# Reading a nanobody interface on a bacterial NTF2 family protein

The target is a bacterial protein of the NTF2 enzyme family. The surface covered by the binder, a 119-residue nanobody, has three parts: a helical stretch, a set of strands mixing nonpolar and charged side chains, and a loop presenting arginine, leucine and glycine.

Target sequence: MSIPQDPVEAQLQAYNARDVDAFMACYTDDCVVEDGDGTRMMAGSEQMRERYAALFAGSPHLHCTLVTRIRVGEHVMDEERISGRLGTPEGETRHAVAVYKLRGDKICHVRFYRDQQKWR

Starting nanobody: EVQLVESGGGLVQPGRSLTLSCAASGFTVSDYVMGWYRQAPGKQRELVAAIYDDTTGYADSVKGRFTISRDNAKNSIYLQMNSLRPEDTALYYCARIRVSWSFLSVDVWGQGTQVTVSS

Predicted starting complex, target first:
């Protein structure tokens, strides 16, 4: 079949399909998600699944556009623009950089650097 | 004093309907993302439905059976639950939701109203 997929690309496709099972399959069970200042936002696949399932259910028009992807060793940095997120006014996007750390063929750590504009 | 007060829970037979209500005070519901969560025994709390502006969203397990709505004049949200099943048995919570870039969090919870679907 196809060559094994990059987990960062696979989770982006799952995100845009709002497919929580496919999304979580790209992450390790012990994955940690942090804000840009290192504050832990989520830890472990159970908490992560619950929160992304809620985001997907609440955001029927959710879409993440990849702007730039940089790969350095076991890190991938995705510049993203997100639209259709629950609570975001129609037509507006949010701009962020996600830095993923890979362990094997899965993501084990994410840090988000995001624009803290008045429309958060 | 921000409050959310749920009502309308109860014991019903499978296949029947219930309407849950949530009255908000201390803030205007139309200014916020509002939603219903539920927690079945031994399970995580899960988002059931959410509403913001003209947009509604639903968990797959309830799509086509549940409807969230908002009445701005009464500063309230509702959950119409049709075709209820035993697996819908849970404590249902009204929530004011804060949306972060990559996840949801709840900044105000109601105390919950019990829905039990049993023969």
């Amino acid at each position: 079949m196809s060559i094994p997929q990059d987990p960062v690309e696979a989770q982006l496709q799952a995100y845009n399909a709002r497919d929580v099972d496919a999304f979580m399959a790209c992450y390790t069970d012990d994955c940690v998600v942090e804000d840009g200042d290192g504050t832990r936002m989520m830890a472990g696949s159970e908490q992560m699944r619950e929160r992304y399932a809620a985001l997907f259910a609440g955001s029927p028009h959710l879409h993440c556009t990849l702007v730039t992807r940089i790969r350095v060793g076991e890190h991938v940095m995705d510049e993203e623009r997100i639209s259709g997120r629950l609570g975001t006014p129609e037509g507006e996007t949010r701009h962020a950089v996600a830095v993923y750390k890979l362990r094997g063929d899965k993501i084990c750590h994410v840090r988000f650097y995001r624009d803290q504009q008045k429309w958060r | 004093e921000v409050q959310l007060v749920e009502s309308g829970g109860g014991l019903v037979q499978p296949g029947r309907s219930l309407t849950l209500s949530c009255a908000a005070s201390g803030f205007t519901v139309s200014d916020y993302v509002m939603g219903w969560y539920r927690q079945a025994p031994g399970k995580q709390r899960e988002l059931v439905a959410a509403i913001y502006d003209d947009t509604t969203g639903y968990a797959d397990s309830v799509k086509g059976r549940f409807t969230i709505s908002r009445d701005n004049a009464k500063n309230s949200i509702y959950l119409q639950m049709n075709s209820l099943r035993p697996e819908d048995t849970a404590l249902y919570y009204c929530a004011r939701i804060r949306v972060s870039w990559s996840f949801l969090s709840v900044d105000v919870w109601g105390q919950g109203t019990q829905v039990t679907v049993s023969s």

Every structure and binding outcome here comes from computation, not experiment. Numbering runs sequentially along each chain rather than by an antibody scheme, and residues belong to the binder unless marked as the target's.

At the start, CDR3 reaches all three parts of the surface. CDR1 and CDR2 meet the loop at target Leu86 and Gly87, while framework Gln44 and Leu47 rest on the helical stretch. Each variant is built on and compared with the working design, the best so far.

## 1. Trp101Thr

Trp101 in CDR3 lies against target Glu80, Ile82, Ala96, Phe112 and Arg114, and its backbone hydrogen-bonds to target Arg85. Given threonine here, the binder will likely bind about as well, so the working design stays.

Thr101 contacts only target Arg114, with a hydrogen bond. The tryptophan's broad packing seems to be worth less than its size suggests.

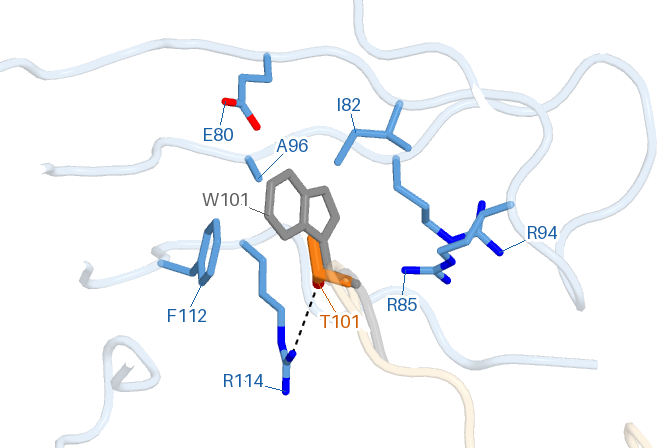
Trp101Thr near target Ile82, Phe112 and Arg114, with the old side chain gray, the new one orange and target residues blue. These views use one predicted model apiece and draw its polar contacts as dashes; only those that persist from model to model count as bonds in the text.

## 2. Val99Thr and Trp101Phe

Val99 in CDR3 rests on target Arg85 and Leu86, while Trp101 covers the strands. They become threonine and phenylalanine. The predicted result is no net effect, and neither is kept.

Thr99 still meets target Leu86 and adds a backbone hydrogen bond to target Arg85. Phe101 touches target Ala96, Phe112, Arg114 and Trp119. Both plausibly stand in for the residues they replace.

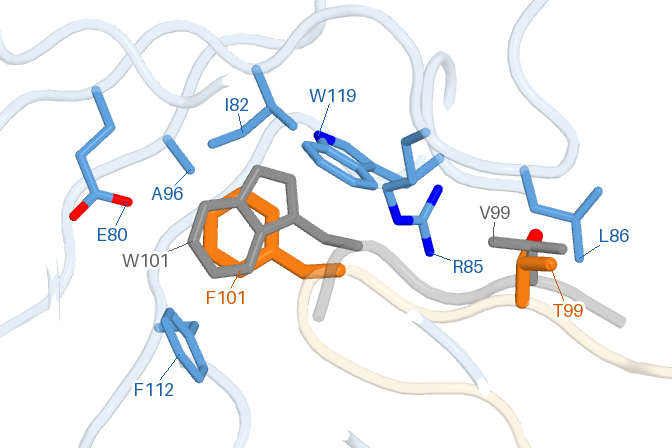
Val99Thr and Trp101Phe with target Arg85, Leu86, Phe112 and Trp119.

## 3. Tyr52Leu and Trp101Thr

Tyr52 in CDR2 lies on target Gly87 and becomes leucine, while strand-facing Trp101 becomes threonine. The computed outcome is a large loss, and the variant is dropped.

No reliable binding arrangement emerges. Since Trp101Thr alone is neutral, suspicion falls on Leu52 or the combination.

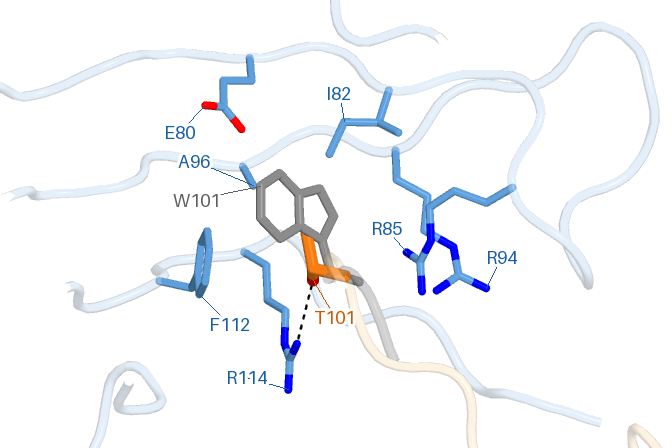
Trp101Thr with target Glu80, Ile82, Phe112 and Arg114.

## 4. Tyr52Ser and Leu104Ile

The tyrosine over target Gly87 shrinks to serine, and CDR3's Leu104, nestled among target Ala54, Leu55 and Leu86, becomes isoleucine. This is likely a better binder, and it becomes the working design.

Ser52 only grazes the target loop, while Ile104 keeps the same nonpolar partners. Phe103 gains a backbone hydrogen bond to target Arg85. Less crowding at the loop or a better-fitting branch at 104 could be responsible.

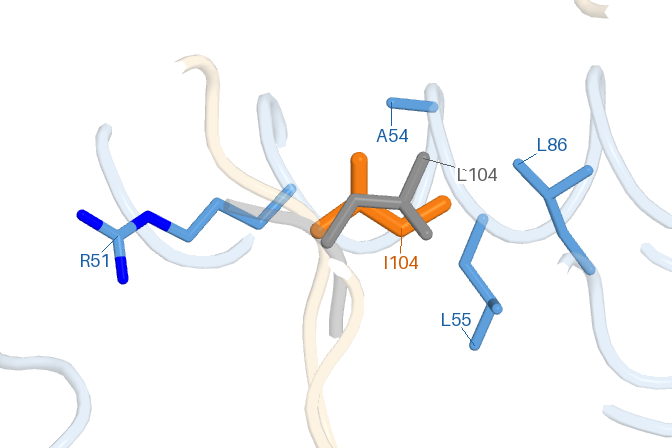
Leu104Ile among target Arg51, Ala54, Leu55 and Leu86.

## 5. Ser52Asp and Trp101Arg

Ser52 brushes target Leu86 and Gly87, and Trp101 now leans on target Arg94 and Arg114. Both receive charged side chains. Modelled engagement is sharply reduced, and the pair is discarded.

The binder cannot be placed with confidence. Arginine might be repelled by the target's arginines, and aspartate might be costly to bury against the loop.

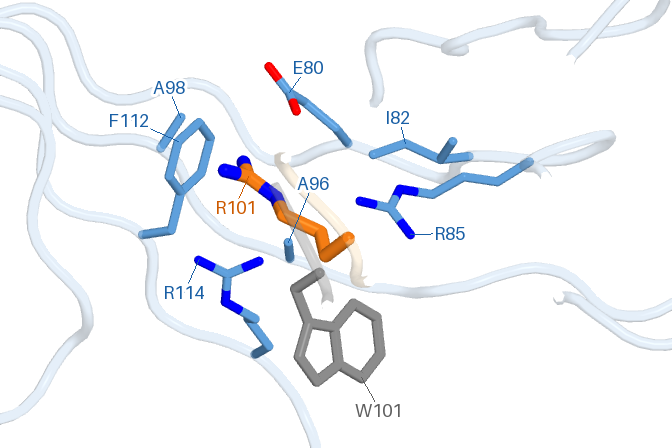
Trp101Arg laid onto the earlier design's pose, near target Glu80, Arg85, Phe112 and Arg114.

## 6. Ala59Tyr

Ala59 in CDR2 makes glancing contact with target Ala57. With tyrosine here, the binder is predicted to fall far short of the working design, so alanine stays.

There is no trustworthy complex to inspect, but the substitution stands alone. A large ring probably does not fit at this position.

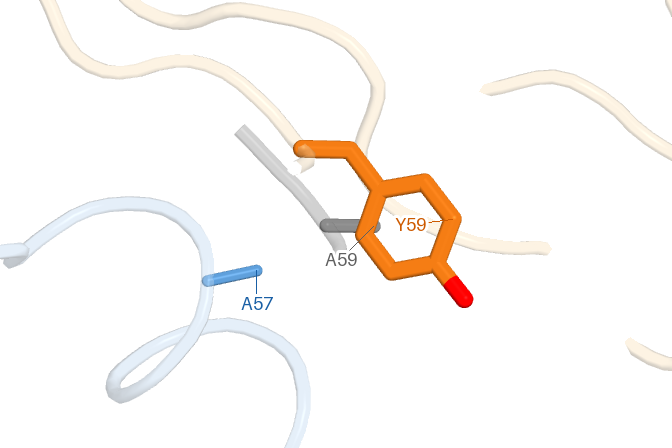
Ala59Tyr beside target Ala57.

## 7. Thr56Ile and Ile104Gly

Thr56 in CDR2 skims target Pro60, and Ile104 sits against target Ala54, Leu55 and Leu86. Given isoleucine and glycine respectively, the binder will likely bind far worse, and the variant is set aside.

Its placement is again uncertain. Glycine is the likelier cause, since it removes a nonpolar side chain bridging helix and loop and makes CDR3 more flexible.

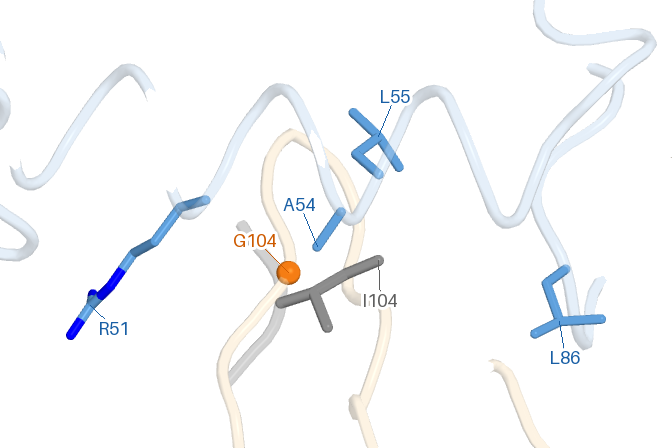
Ile104Gly with target Ala54, Leu55 and Leu86.

## 8. Ser100His and Ser102His

In CDR3, Ser100 bonds through its backbone to target Arg85, while Ser102 touches target Phe112 and hydrogen-bonds to target Arg114. Both become histidine. Predicted binding is enhanced, and both are carried forward.

His100 keeps the backbone bond and reaches target Met41. His102 settles among target Tyr15, Phe23, Tyr52 and Phe112, hydrogen-bonding to target Tyr52. A polar ring seems well suited to this aromatic pocket, though either histidine may contribute.

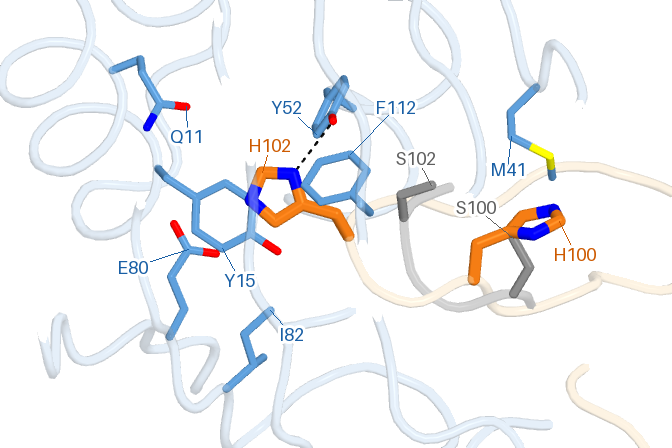
Ser100His and Ser102His with target Tyr15, Met41, Tyr52 and Phe112.

## 9. Asp54Glu and Gly57Asp

In CDR2, Asp54 sits near the like charge of target Glu90, and Gly57 lightly touches target Ala57, Gly58 and Pro60. The computed outcome for glutamate and aspartate here is a loss, so neither is kept.

The binder shifts. Glu54 forms salt bridges with target Arg94 and Lys118, and Asp57 bonds to the backbone of target Gly87, but Val33 leaves target Leu86 and some framework contacts with the helix disappear. The new bonds apparently do not repay the displacement.

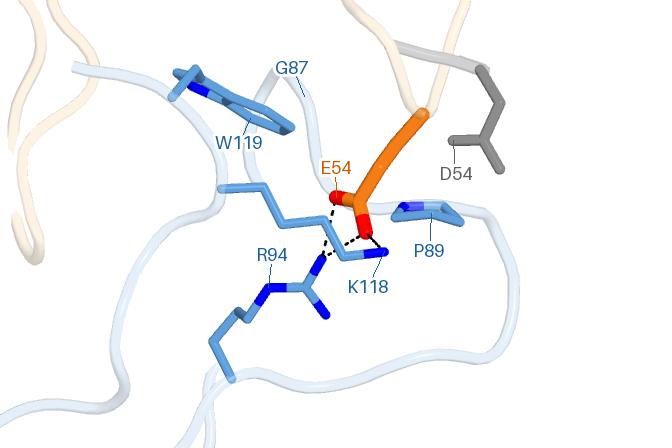
Asp54Glu, with the old binder laid onto the new pose, near target Pro89, Arg94, Lys118 and Trp119.

## 10. Phe103Ile and Ile104Met

Phe103 in CDR3 lies across target Met41, Met42, Arg51 and Tyr52, and Ile104 meets target Ala54 and Leu55. Isoleucine at 103 with methionine at 104 likely makes a poorer binder, and the working design stands.

Ile103 no longer reaches target Tyr52, although Met104 adds target Leu86. Gln44 and His100 lose hydrogen bonds to the target. Shape, as well as nonpolar character, seems to matter at one or both positions.

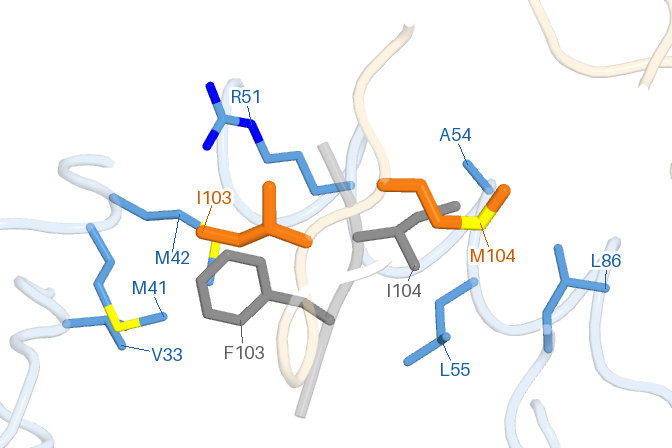
Phe103Ile and Ile104Met with target Met41, Met42, Arg51, Leu55 and Leu86.

## 11. Trp101Thr

Now flanked by histidines, Trp101 touches target Phe112 and Trp119, with a backbone bond to target Arg85. With threonine in its place, modelled engagement improves, and this becomes the working design.

Thr101 keeps both packing partners but loses the bond, and His102 switches its hydrogen bond from target Tyr52 to target Glu80. The smaller neighbor may let the histidine seat better. This same substitution is neutral in variant 1, so its value depends on context.

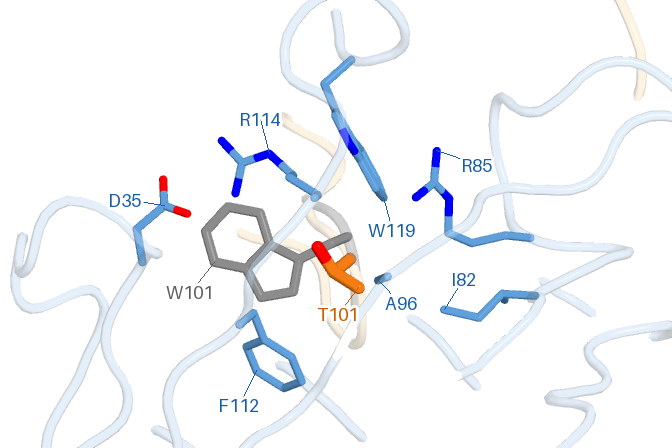
Trp101Thr with target Arg85, Phe112, Arg114 and Trp119.

## 12. Ser52Leu and Thr55Ser

Ser52 just reaches target Gly87, and Thr55, also in CDR2, grazes target Leu86 and Gly87. The binder with leucine and serine here is expected to underperform the working design and is not adopted.

Leu52 presses on target Gly87, while Ser55 has no lasting contact. As variant 3 hints, leucine may be a poor match for this loop, where glycine offers mostly backbone.

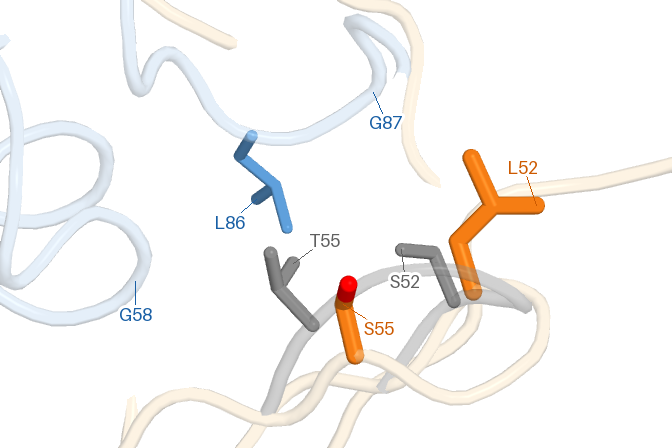
Ser52Leu and Thr55Ser near target Gly58, Leu86 and Gly87.

## 13. His102Val

His102 sits among target Tyr15, Tyr52 and Phe112, hydrogen-bonding to target Glu80 and, through its backbone, to target Tyr15. Given valine, the binder will likely bind far worse, so histidine remains.

Val102 touches target Ile82 and Phe112 but makes neither bond, and Thr101 loses its packing too. This isolated change suggests that the pocket needs histidine's reach and polarity.

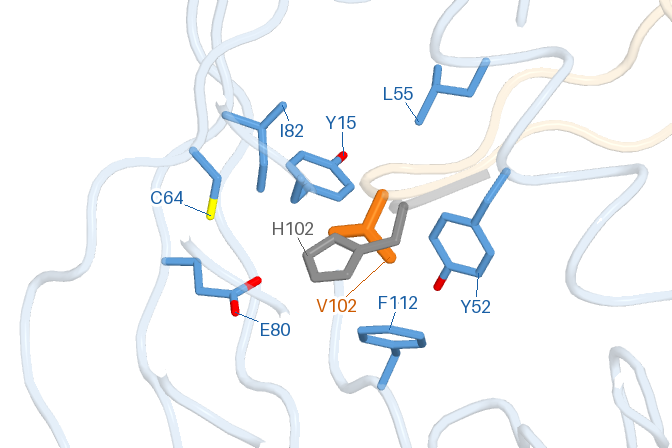
His102Val among target Tyr15, Tyr52, Glu80, Ile82 and Phe112.

## 14. Ser52Leu and Thr56Ile

Ser52 and Thr56, in faint contact with target Gly87 and Pro60 respectively, become leucine and isoleucine. Predicted binding is impaired, and the working design is unchanged.

Leu52 meets target Gly87 and Arg120, Ile56 has no steady partner, and Tyr58 loses its backbone bond to target Ala57. Leu52 has now accompanied a loss with three different companions, which implicates it without isolating it.

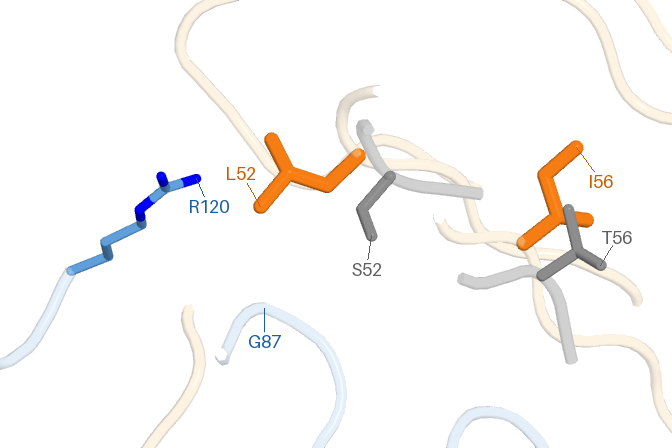
Ser52Leu and Thr56Ile with target Gly87 and Arg120.

## 15. Thr56Ile and Ile97Leu

Thr56, at the edge of target Pro60, again becomes isoleucine, and Ile97 in CDR3, which has no steady target contact, becomes leucine. The computed outcome is a gain, and both are kept.

Ile56 has no persistent contact, and Leu97 merely brushes target Leu86. Thr55 gains a hydrogen bond to the backbone of target Gly87, while Tyr58 loses its backbone bond. Direct contacts do not explain the gain, which may come from adjusted binder loops.

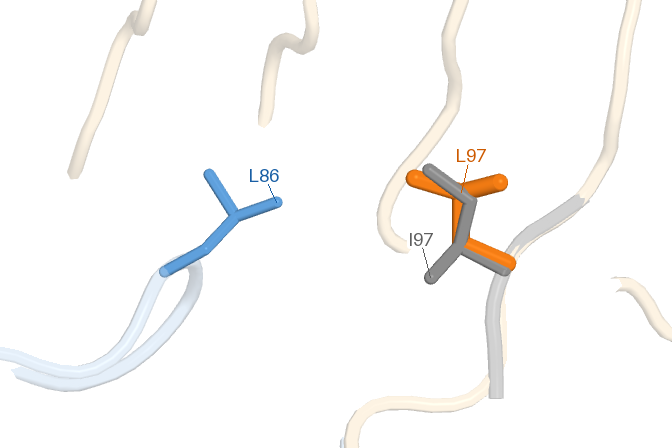
Ile97Leu beside target Leu86.

## 16. Val33Ala and Thr55Ser

Val33 in CDR1 rests on target Leu86, and Thr55 bonds to the backbone of target Gly87. Trimming them to alanine and serine likely gives a better binder, and both are carried forward.

Each keeps its interaction. Ser52 now also bonds to the backbone of target Gly87, Val99 returns to target Leu86, and Tyr58 regains its bond to target Ala57. Smaller side chains may let the target loop sit closer.

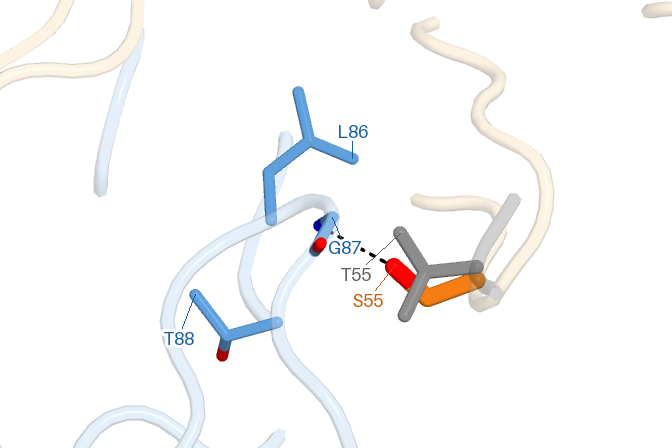
Thr55Ser with target Leu86, Gly87 and Thr88.

## The final design and what the target wants

Variant 16 is the best overall, predicted to bind far better than the start, with a confidently modelled interface. It carries Val33Ala, Tyr52Ser, Thr55Ser, Thr56Ile, Ile97Leu, Ser100His, Trp101Thr, Ser102His and Leu104Ile.

Final sequence: EVQLVESGGGLVQPGRSLTLSCAASGFTVSDYAMGWYRQAPGKQRELVAAISDDSIGYADSVKGRFTISRDNAKNSIYLQMNSLRPEDTALYYCARLRVHTHFISVDVWGQGTQVTVSS

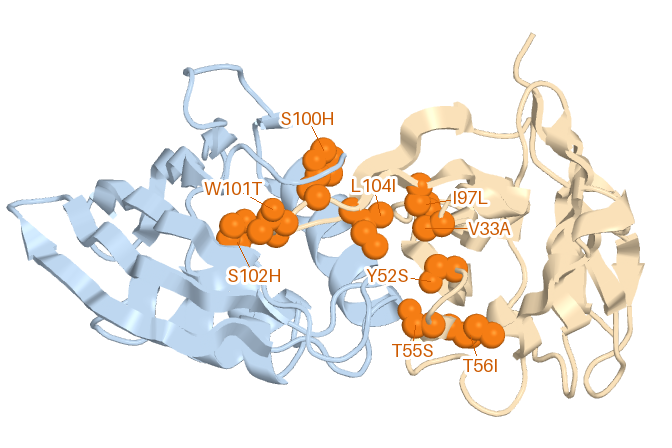
The whole final complex, with the target pale blue, the binder pale orange and side chains that differ from the start as orange spheres.

The predictions favor an interface anchored by CDR3. The clearest preference is for histidine at 102, which hydrogen-bonds to target Glu80 and lies against target Ile82 and Phe112. With the histidines in place, threonine at 101 beats tryptophan. Paired substitutions support phenylalanine at 103, over target Met41 and Met42, and a branched nonpolar residue at 104, between target Ala54, Leu55 and Leu86.

Around the target loop, the predictions lean toward small side chains, again on paired evidence: alanine at 33 against target Leu86, and serines at 52 and 55 bonding to the backbone of target Gly87. They argue directly against tyrosine at 59 and valine at 102. Less certainly, they disfavor leucine or aspartate at 52, arginine at 101, glycine at 104, and the acidic pair of Glu54 and Asp57, which shifts the binder on the target.